User: The target is Helicobacter acylphosphatase: MIKTLKIKVTGKVQGVGYRKFSKAKADALKITGWSKNLSDGSVEIYAQGDGVHLENFLSLLKTGPIKAQVEDVKFETIADQNFSHFEILE

The starting antibody Fv, numbered sequentially along each chain, is: VH: QVQLVQSGAEVKKPGASVKVSCKASGYTYLYFFINWVRQAPRQGLEWMGMILLADDLTRYAQKFKDRVTMTRDTSTSTVYMELSSLRSEDTAVYYCARPGQYVLGKERLEYWGQGTLVTVSS VL: DIVMTQTPLSLSVTPGQPASISCRSSESLQLSEGFTTLYWYLHKPGQPPQLLIYLASNRESGVPDRFSGSGSGTDFTLKISRVEAEDVGVYYCMQNKRIPITFGGGTKVEIK

Folding the sequences together gives this model.
Amino acid sequence: MIKTLKIKVTGKVQGVGYRKFSKAKADALKITGWSKNLSDGSVEIYAQGDGVHLENFLSLLKTGPIKAQVEDVKFETIADQNFSHFEILE
Amino acid sequence: QVQLVQSGAEVKKPGASVKVSCKASGYTYLYFFINWVRQAPRQGLEWMGMILLADDLTRYAQKFKDRVTMTRDTSTSTVYMELSSLRSEDTAVYYCARPGQYVLGKERLEYWGQGTLVTVSS
Amino acid sequence: DIVMTQTPLSLSVTPGQPASISCRSSESLQLSEGFTTLYWYLHKPGQPPQLLIYLASNRESGVPDRFSGSGSGTDFTLKISRVEAEDVGVYYCMQNKRIPITFGGGTKVEIK
């Protein structure tokens, strides 16, 4: 079942390779969407894919890359959107 | 169904290392973290760390990060936990565990290995 | 780290009587959209831990209906409506909101 999540990751998550990490894992799990640094220091992610792969993706996001210190990964299910791939937004 | 089978009990001297294996069977999807949890005598459950079977992503509890190494062999669906510089307080039953059924937001440690007793004595 | 505090440390229960175990977390375990990442396990000697309750209130498949979980935010309760001999062991709450995963100190349940 395809679902779409709006995700907010807080902690030491900018300047540590987080968005690159998220794209690598999203591509491996066939997840489309995007990741973006927000001005409050968090990373925002929109992720669309199979529900099983999204659960794995959330677990990977909670871990993050080695230099990250992830404090919280909050998400909500939102209406499906049209994404063709997973991209890093600047 | 899903089974986690661990290597047998070990007796070690202080200062030695132990390497415990955990083989997953009945499931071929590799994007699960295998977690390691131990229980010392008269103590509670203690999470040590985890490793993703699909690649080298590891996370260790701060208490263990200088002494624990987790590795994997995807061809056999096996993970290994090695604990070095053993002390008497490392005497414990060591469990591997993984999440169960994939339902969004329902991540839990559902499947557990049988446990491996490691005894550290001089 | 999220600290999990269980009370009581032990219970001695007459067979057929109820038991209640409390778990408190140092911060809310609620994720967005009402998901509460609190779990209850029973650990019997010689066996691996057994999952009883997931997401605070959902009974795992195969767990008797005399077990129920409740609570939200930081305060959680596991209830056994009628304790049986097979319920003896140490009960643990666990959080998986944030790494590291942490457990409560355990509550030993015995039959008197």

Every structure and effect here comes from a computer prediction, not a measurement.

In the first round, does binding go down after light Leu31→Thr?

Reply: Yes, predicted binding goes down. This CDR-L1 leucine only grazes target Asp72, Val73 and Phe75, and the threonine variant has no reliable pose, so contacts cannot explain the loss. The starting design remains the parent, the best design so far.

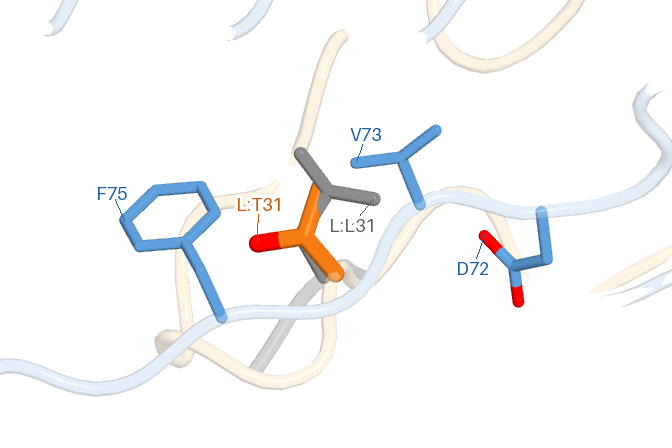
Light Leu31→Thr, laid onto the parent's pose, with the old side chain gray, the new one orange, and target Asp72, Val73 and Phe75 blue. Here and below, any dashes link polar atoms that lie close in one sampled model; the text counts only contacts that most of the models share.

User: Following heavy Met50→Lys, how does the binder compare with the parent?

Reply: It is predicted to bind comparably. In CDR-H2, methionine rests against target Thr63, whereas lysine hydrogen-bonds to it. Threonine offers both a methyl and a hydroxyl, so either partner may suit it. Light Arg98 loses its salt bridge to target Glu71, and the swap is not kept.

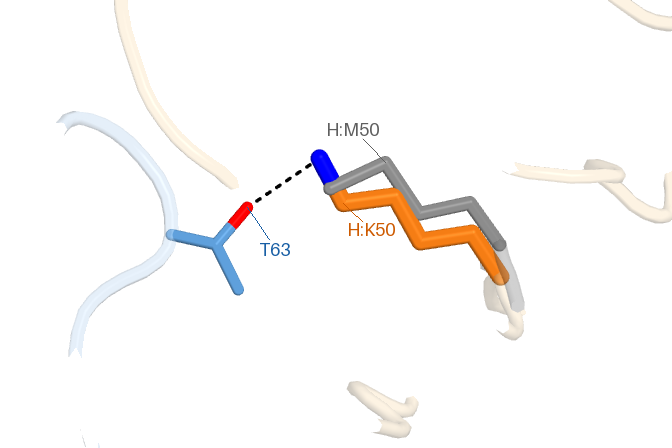
Heavy Met50→Lys beside target Thr63.

User: Would one expect heavy Val103→His to bind less well than the parent?

Reply: No, comparable binding is expected. Valine in CDR-H3 hardly reaches target Glu55, while histidine bonds to it through its own backbone. Light Leu31 gains contact with target Val73, but heavy Tyr102 leaves target Asn56. These changes may cancel, and valine stays.

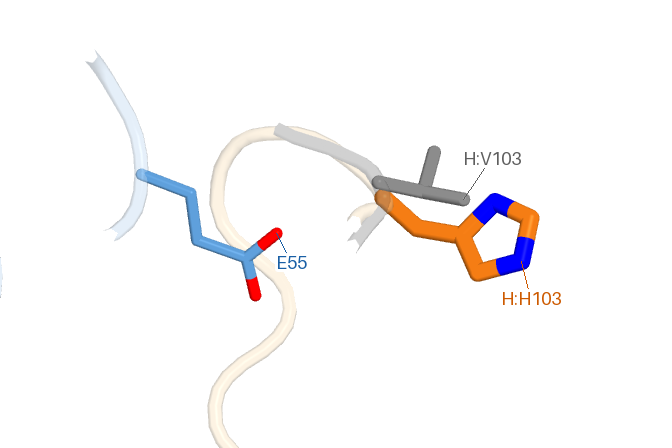
Heavy Val103→His beside target Glu55.

User: What's light Ser32→Lys likely to do to binding?

Reply: Diminish it sharply, by the prediction. The CDR-L1 serine brushes target Lys74 and Phe75, and the variant cannot be placed with confidence. A long, positive side chain might crowd this spot or repel target Lys74, though that is inference. Serine stays.

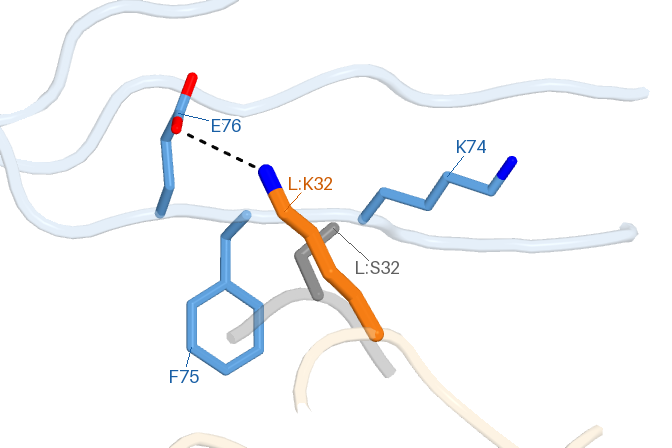
Light Ser32→Lys with target Lys74, Phe75 and Glu76.

User: Does binding drop after heavy Tyr102→Pro?

Reply: No, predicted binding stays level. The CDR-H3 tyrosine lies against target Glu55 and Asn56, and proline against Val52 and Glu55. Heavy Glu107 loses its hydrogen bond to target Ser59, and light Arg98 its salt bridge to target Glu71. The aromatic ring seems dispensable, but the parent stands.

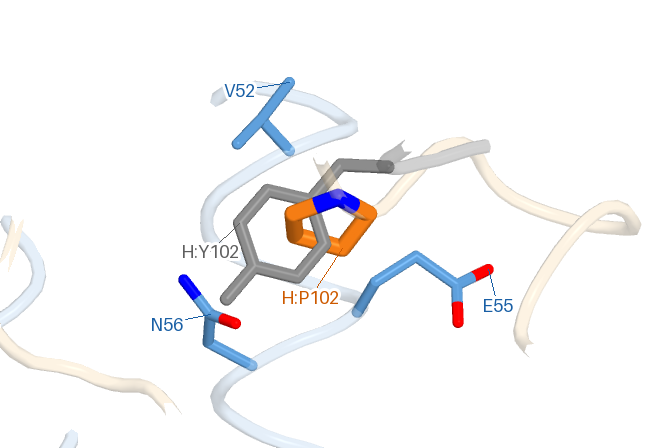
Heavy Tyr102→Pro with target Val52, Glu55 and Asn56.

User: How does heavy Val103→Glu compare with the parent?

Reply: It is predicted to bind far better, and becomes the new parent. Valine skims target Glu55; glutamate skims Gly51 and Val52 as well. Heavy Gln101 settles against target Val52, while heavy Tyr102 loses its packing on target Glu55 and Asn56, and light Arg98 its salt bridge to target Glu71. These contacts do not explain so large a gain.

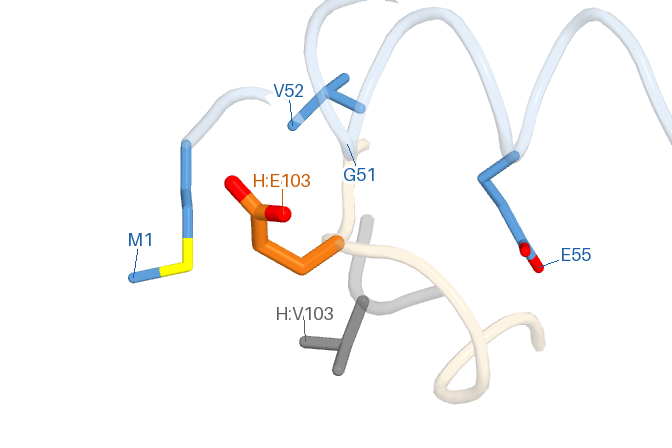
Heavy Val103→Glu with target Met1, Gly51, Val52 and Glu55.

User: Would one anticipate weaker binding from light Ile101→Tyr?

Reply: No, better binding is expected. The CDR-L3 isoleucine has no consistent target contact, whereas the longer tyrosine just reaches target Lys62. Light Lys97 gains a salt bridge to target Asp72, and heavy Phe33 meets target Ser59. These gains may outweigh some lost packing and the approach of light Glu27 to the similarly charged target Asp72. The swap is carried forward.

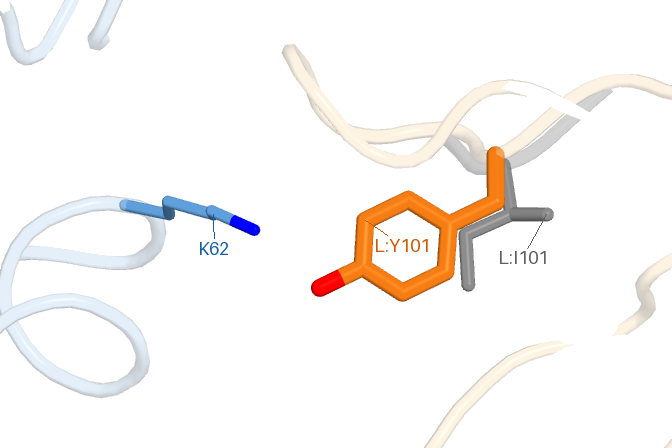
Light Ile101→Tyr beside target Lys62.

User: What's heavy Tyr31→Asp likely to do?

Reply: Lower the predicted binding. The CDR-H1 tyrosine covers target Ala28 and Leu29, while aspartate only grazes Asn56. A short, charged side chain is probably a poor cover for that nonpolar helical patch. Heavy Leu57 also loses contact with target Thr63. Tyrosine stays.

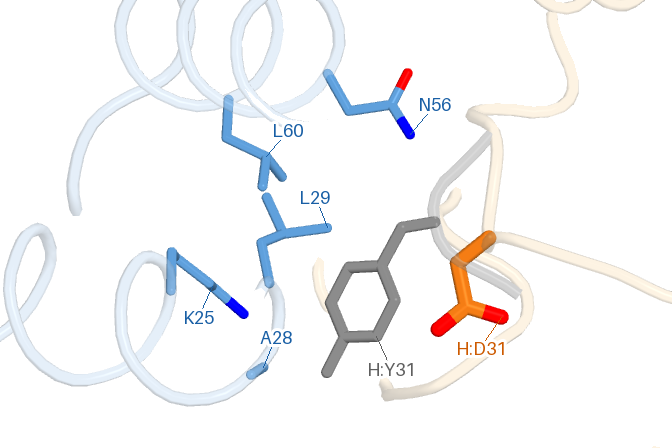
Heavy Tyr31→Asp with target Lys25, Ala28, Leu29, Asn56 and Leu60.

User: After light Arg98→Val, does binding go down?

Reply: Yes, computed binding falls steeply. In this parent, the CDR-L3 arginine lies against target Glu71, hydrogen-bonds to its backbone and forms a salt bridge with Asp72. Valine keeps only the packing, which suggests that this acidic stretch of strand favors a positive hydrogen-bond donor. The swap is dropped.

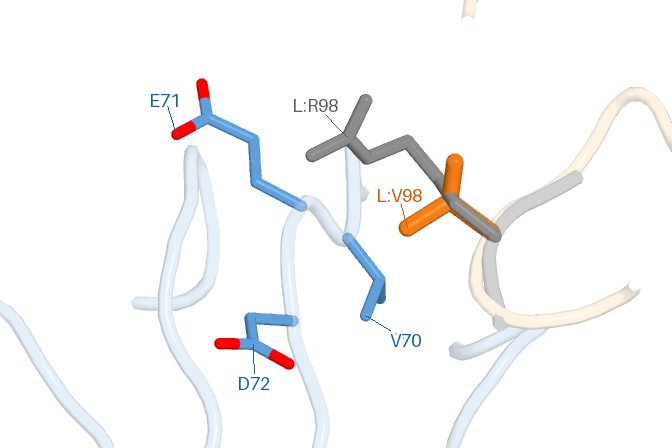
Light Arg98→Val with target Val70, Glu71 and Asp72.

User: Following heavy Asp55→Thr, how does binding compare with the parent's?

Reply: It is predicted to be far worse. The CDR-H2 aspartate forms a salt bridge with target Lys25, which neutral threonine cannot do. That is a plausible cause, although the variant has no dependable pose to confirm it. Aspartate stays.

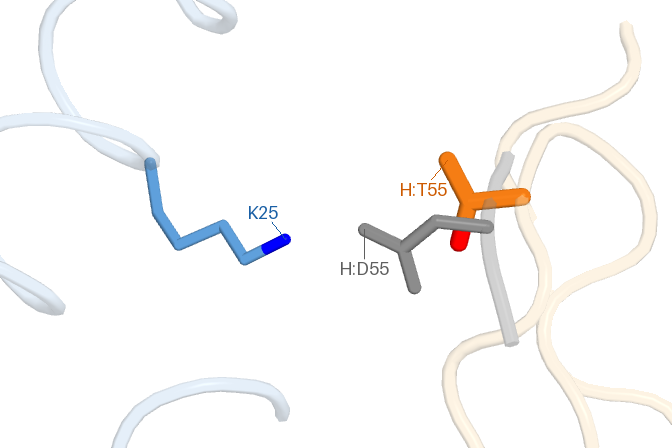
Heavy Asp55→Thr, laid onto the parent's pose, beside target Lys25.

User: Would one expect heavy Glu103→Leu to bind less well?

Reply: Yes, much weaker binding is expected. Glutamate now sits against target Gly51 and Val52, despite the nearby negative Asp50. Leucine instead makes a backbone hydrogen bond to target Glu55. Heavy Glu107 gains contacts, but heavy Gln101 loses target Val52, and heavy Leu104 loses target Leu5 and a backbone bond with Gly51. Since valine and histidine also trail glutamate, its charge or shape may help seat the loop. Glutamate stays.

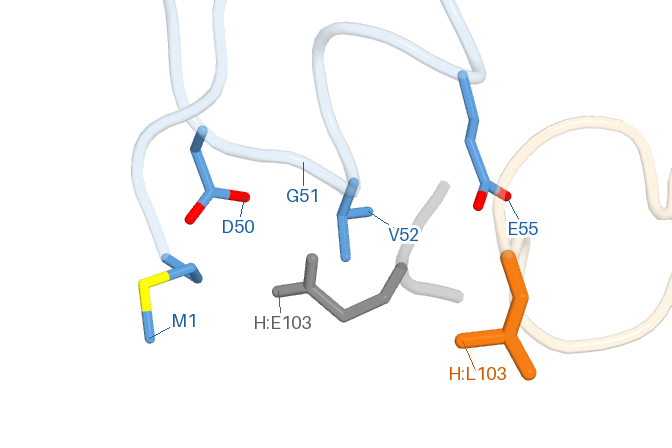
Heavy Glu103→Leu with target Met1, Asp50, Gly51, Val52 and Glu55.

User: What's light Phe35→Asn likely to do to binding?

Reply: Next to nothing, by the prediction. The CDR-L1 phenylalanine presses on target Phe75, which asparagine scarcely reaches. New hydrogen bonds from light Glu33 to target Thr77 may offset the lost aromatic contact. The parent is unchanged.

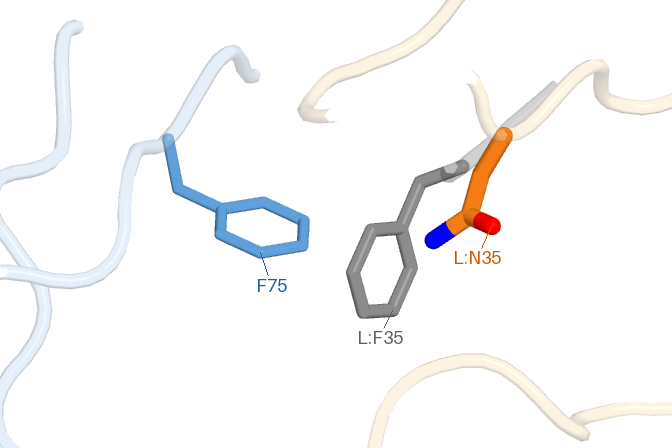
Light Phe35→Asn beside target Phe75.

User: Does binding fall after heavy Lys106→Gly?

Reply: No, predicted binding rises instead. The CDR-H3 lysine only brushes target Glu55, whereas glycine hydrogen-bonds to it through the backbone. Heavy Leu104 does likewise, giving up its contacts with target Leu5 and Gly51. Heavy Tyr29 and Glu107 gain packing on target His53 and Ser59, respectively. Glycine's flexibility may let the loop turn its backbone amides toward the Glu55 carboxylate. This becomes the parent.

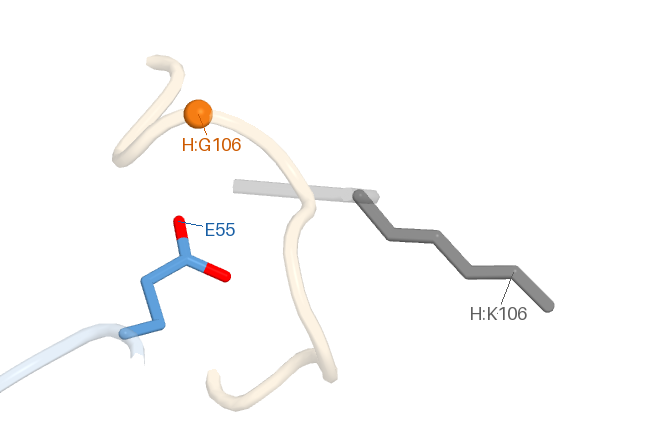
Heavy Lys106→Gly beside target Glu55, with the old binder laid onto the new pose.

User: How does light Leu31→Val compare with this parent?

Reply: Its modelled binding is comparable. Both residues lie against target Lys74 and Phe75 and pair backbone to backbone with Phe75. Valine resembles threonine in shape, so the first round's loss may reflect a preference for nonpolar side chains, though the parents differ. Leucine stays.

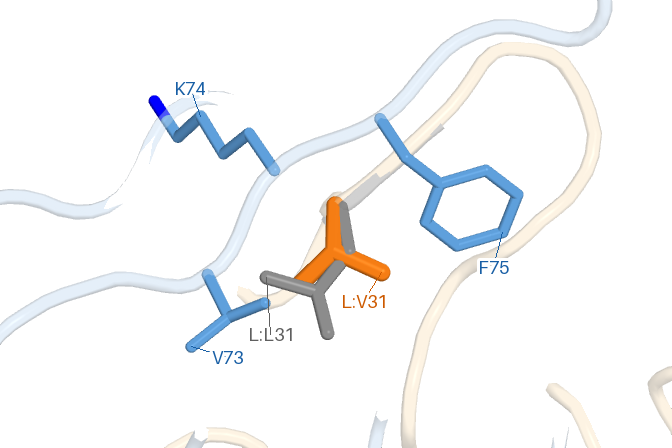
Light Leu31→Val with target Val73, Lys74 and Phe75.

User: Would one anticipate weaker binding from heavy Tyr102→Arg?

Reply: No, similar binding is expected. Tyrosine and arginine both merely skim target Gly51, Val52 and Glu55. With proline also tolerated earlier, this side chain seems to contribute little. The swap is not kept.

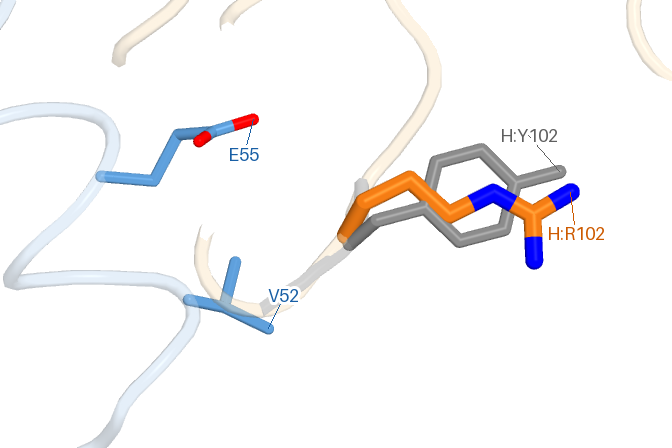
Heavy Tyr102→Arg with target Val52 and Glu55.

User: Which design is best overall, and what does this target want from a binder?

Reply: The best carries heavy Val103→Glu + light Ile101→Tyr + heavy Lys106→Gly, and is predicted to bind far better than the start, with a confident pose.

Its sequence is: VH: QVQLVQSGAEVKKPGASVKVSCKASGYTYLYFFINWVRQAPRQGLEWMGMILLADDLTRYAQKFKDRVTMTRDTSTSTVYMELSSLRSEDTAVYYCARPGQYELGGERLEYWGQGTLVTVSS VL: DIVMTQTPLSLSVTPGQPASISCRSSESLQLSEGFTTLYWYLHKPGQPPQLLIYLASNRESGVPDRFSGSGSGTDFTLKISRVEAEDVGVYYCMQNKRIPYTFGGGTKVEIK

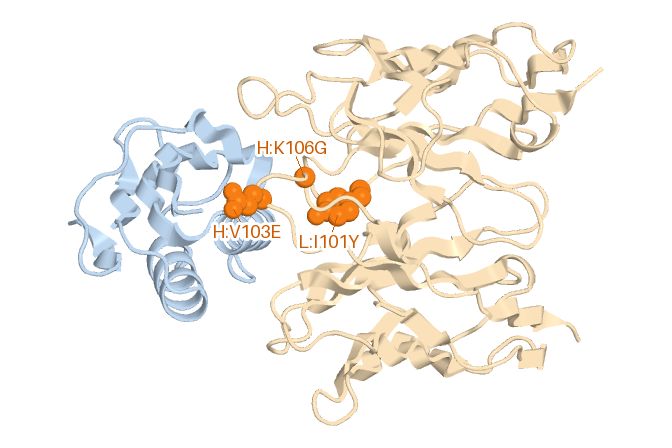
The whole final complex, with the target pale blue, the binder pale orange, and side chains that differ from the start as orange spheres.

In CDR-H3, the predictions favor glutamate at heavy 103, which in this design hydrogen-bonds to the backbone of target Met1 and lies against Lys3, Gly51 and Val52. They also favor glycine at heavy 106, within a run of backbone that bonds to target Glu55.

Along the target's helices, they favor an aromatic ring at heavy 31 over Ala28 and Leu29, an acid at heavy 55 opposite Lys25, and tyrosine at light 101, which now hydrogen-bonds to Lys62. Along its strands, they favor arginine at light 98 for Glu71 and Asp72, with a nonpolar residue at light 31 and a small serine at light 32 beside Phe75.

Heavy 50, heavy 102 and light 35 tolerate the swaps tried. The predictions argue against removing the charge at heavy 55, heavy 103 or light 98, and against aspartate at heavy 31, threonine at light 31 or lysine at light 32.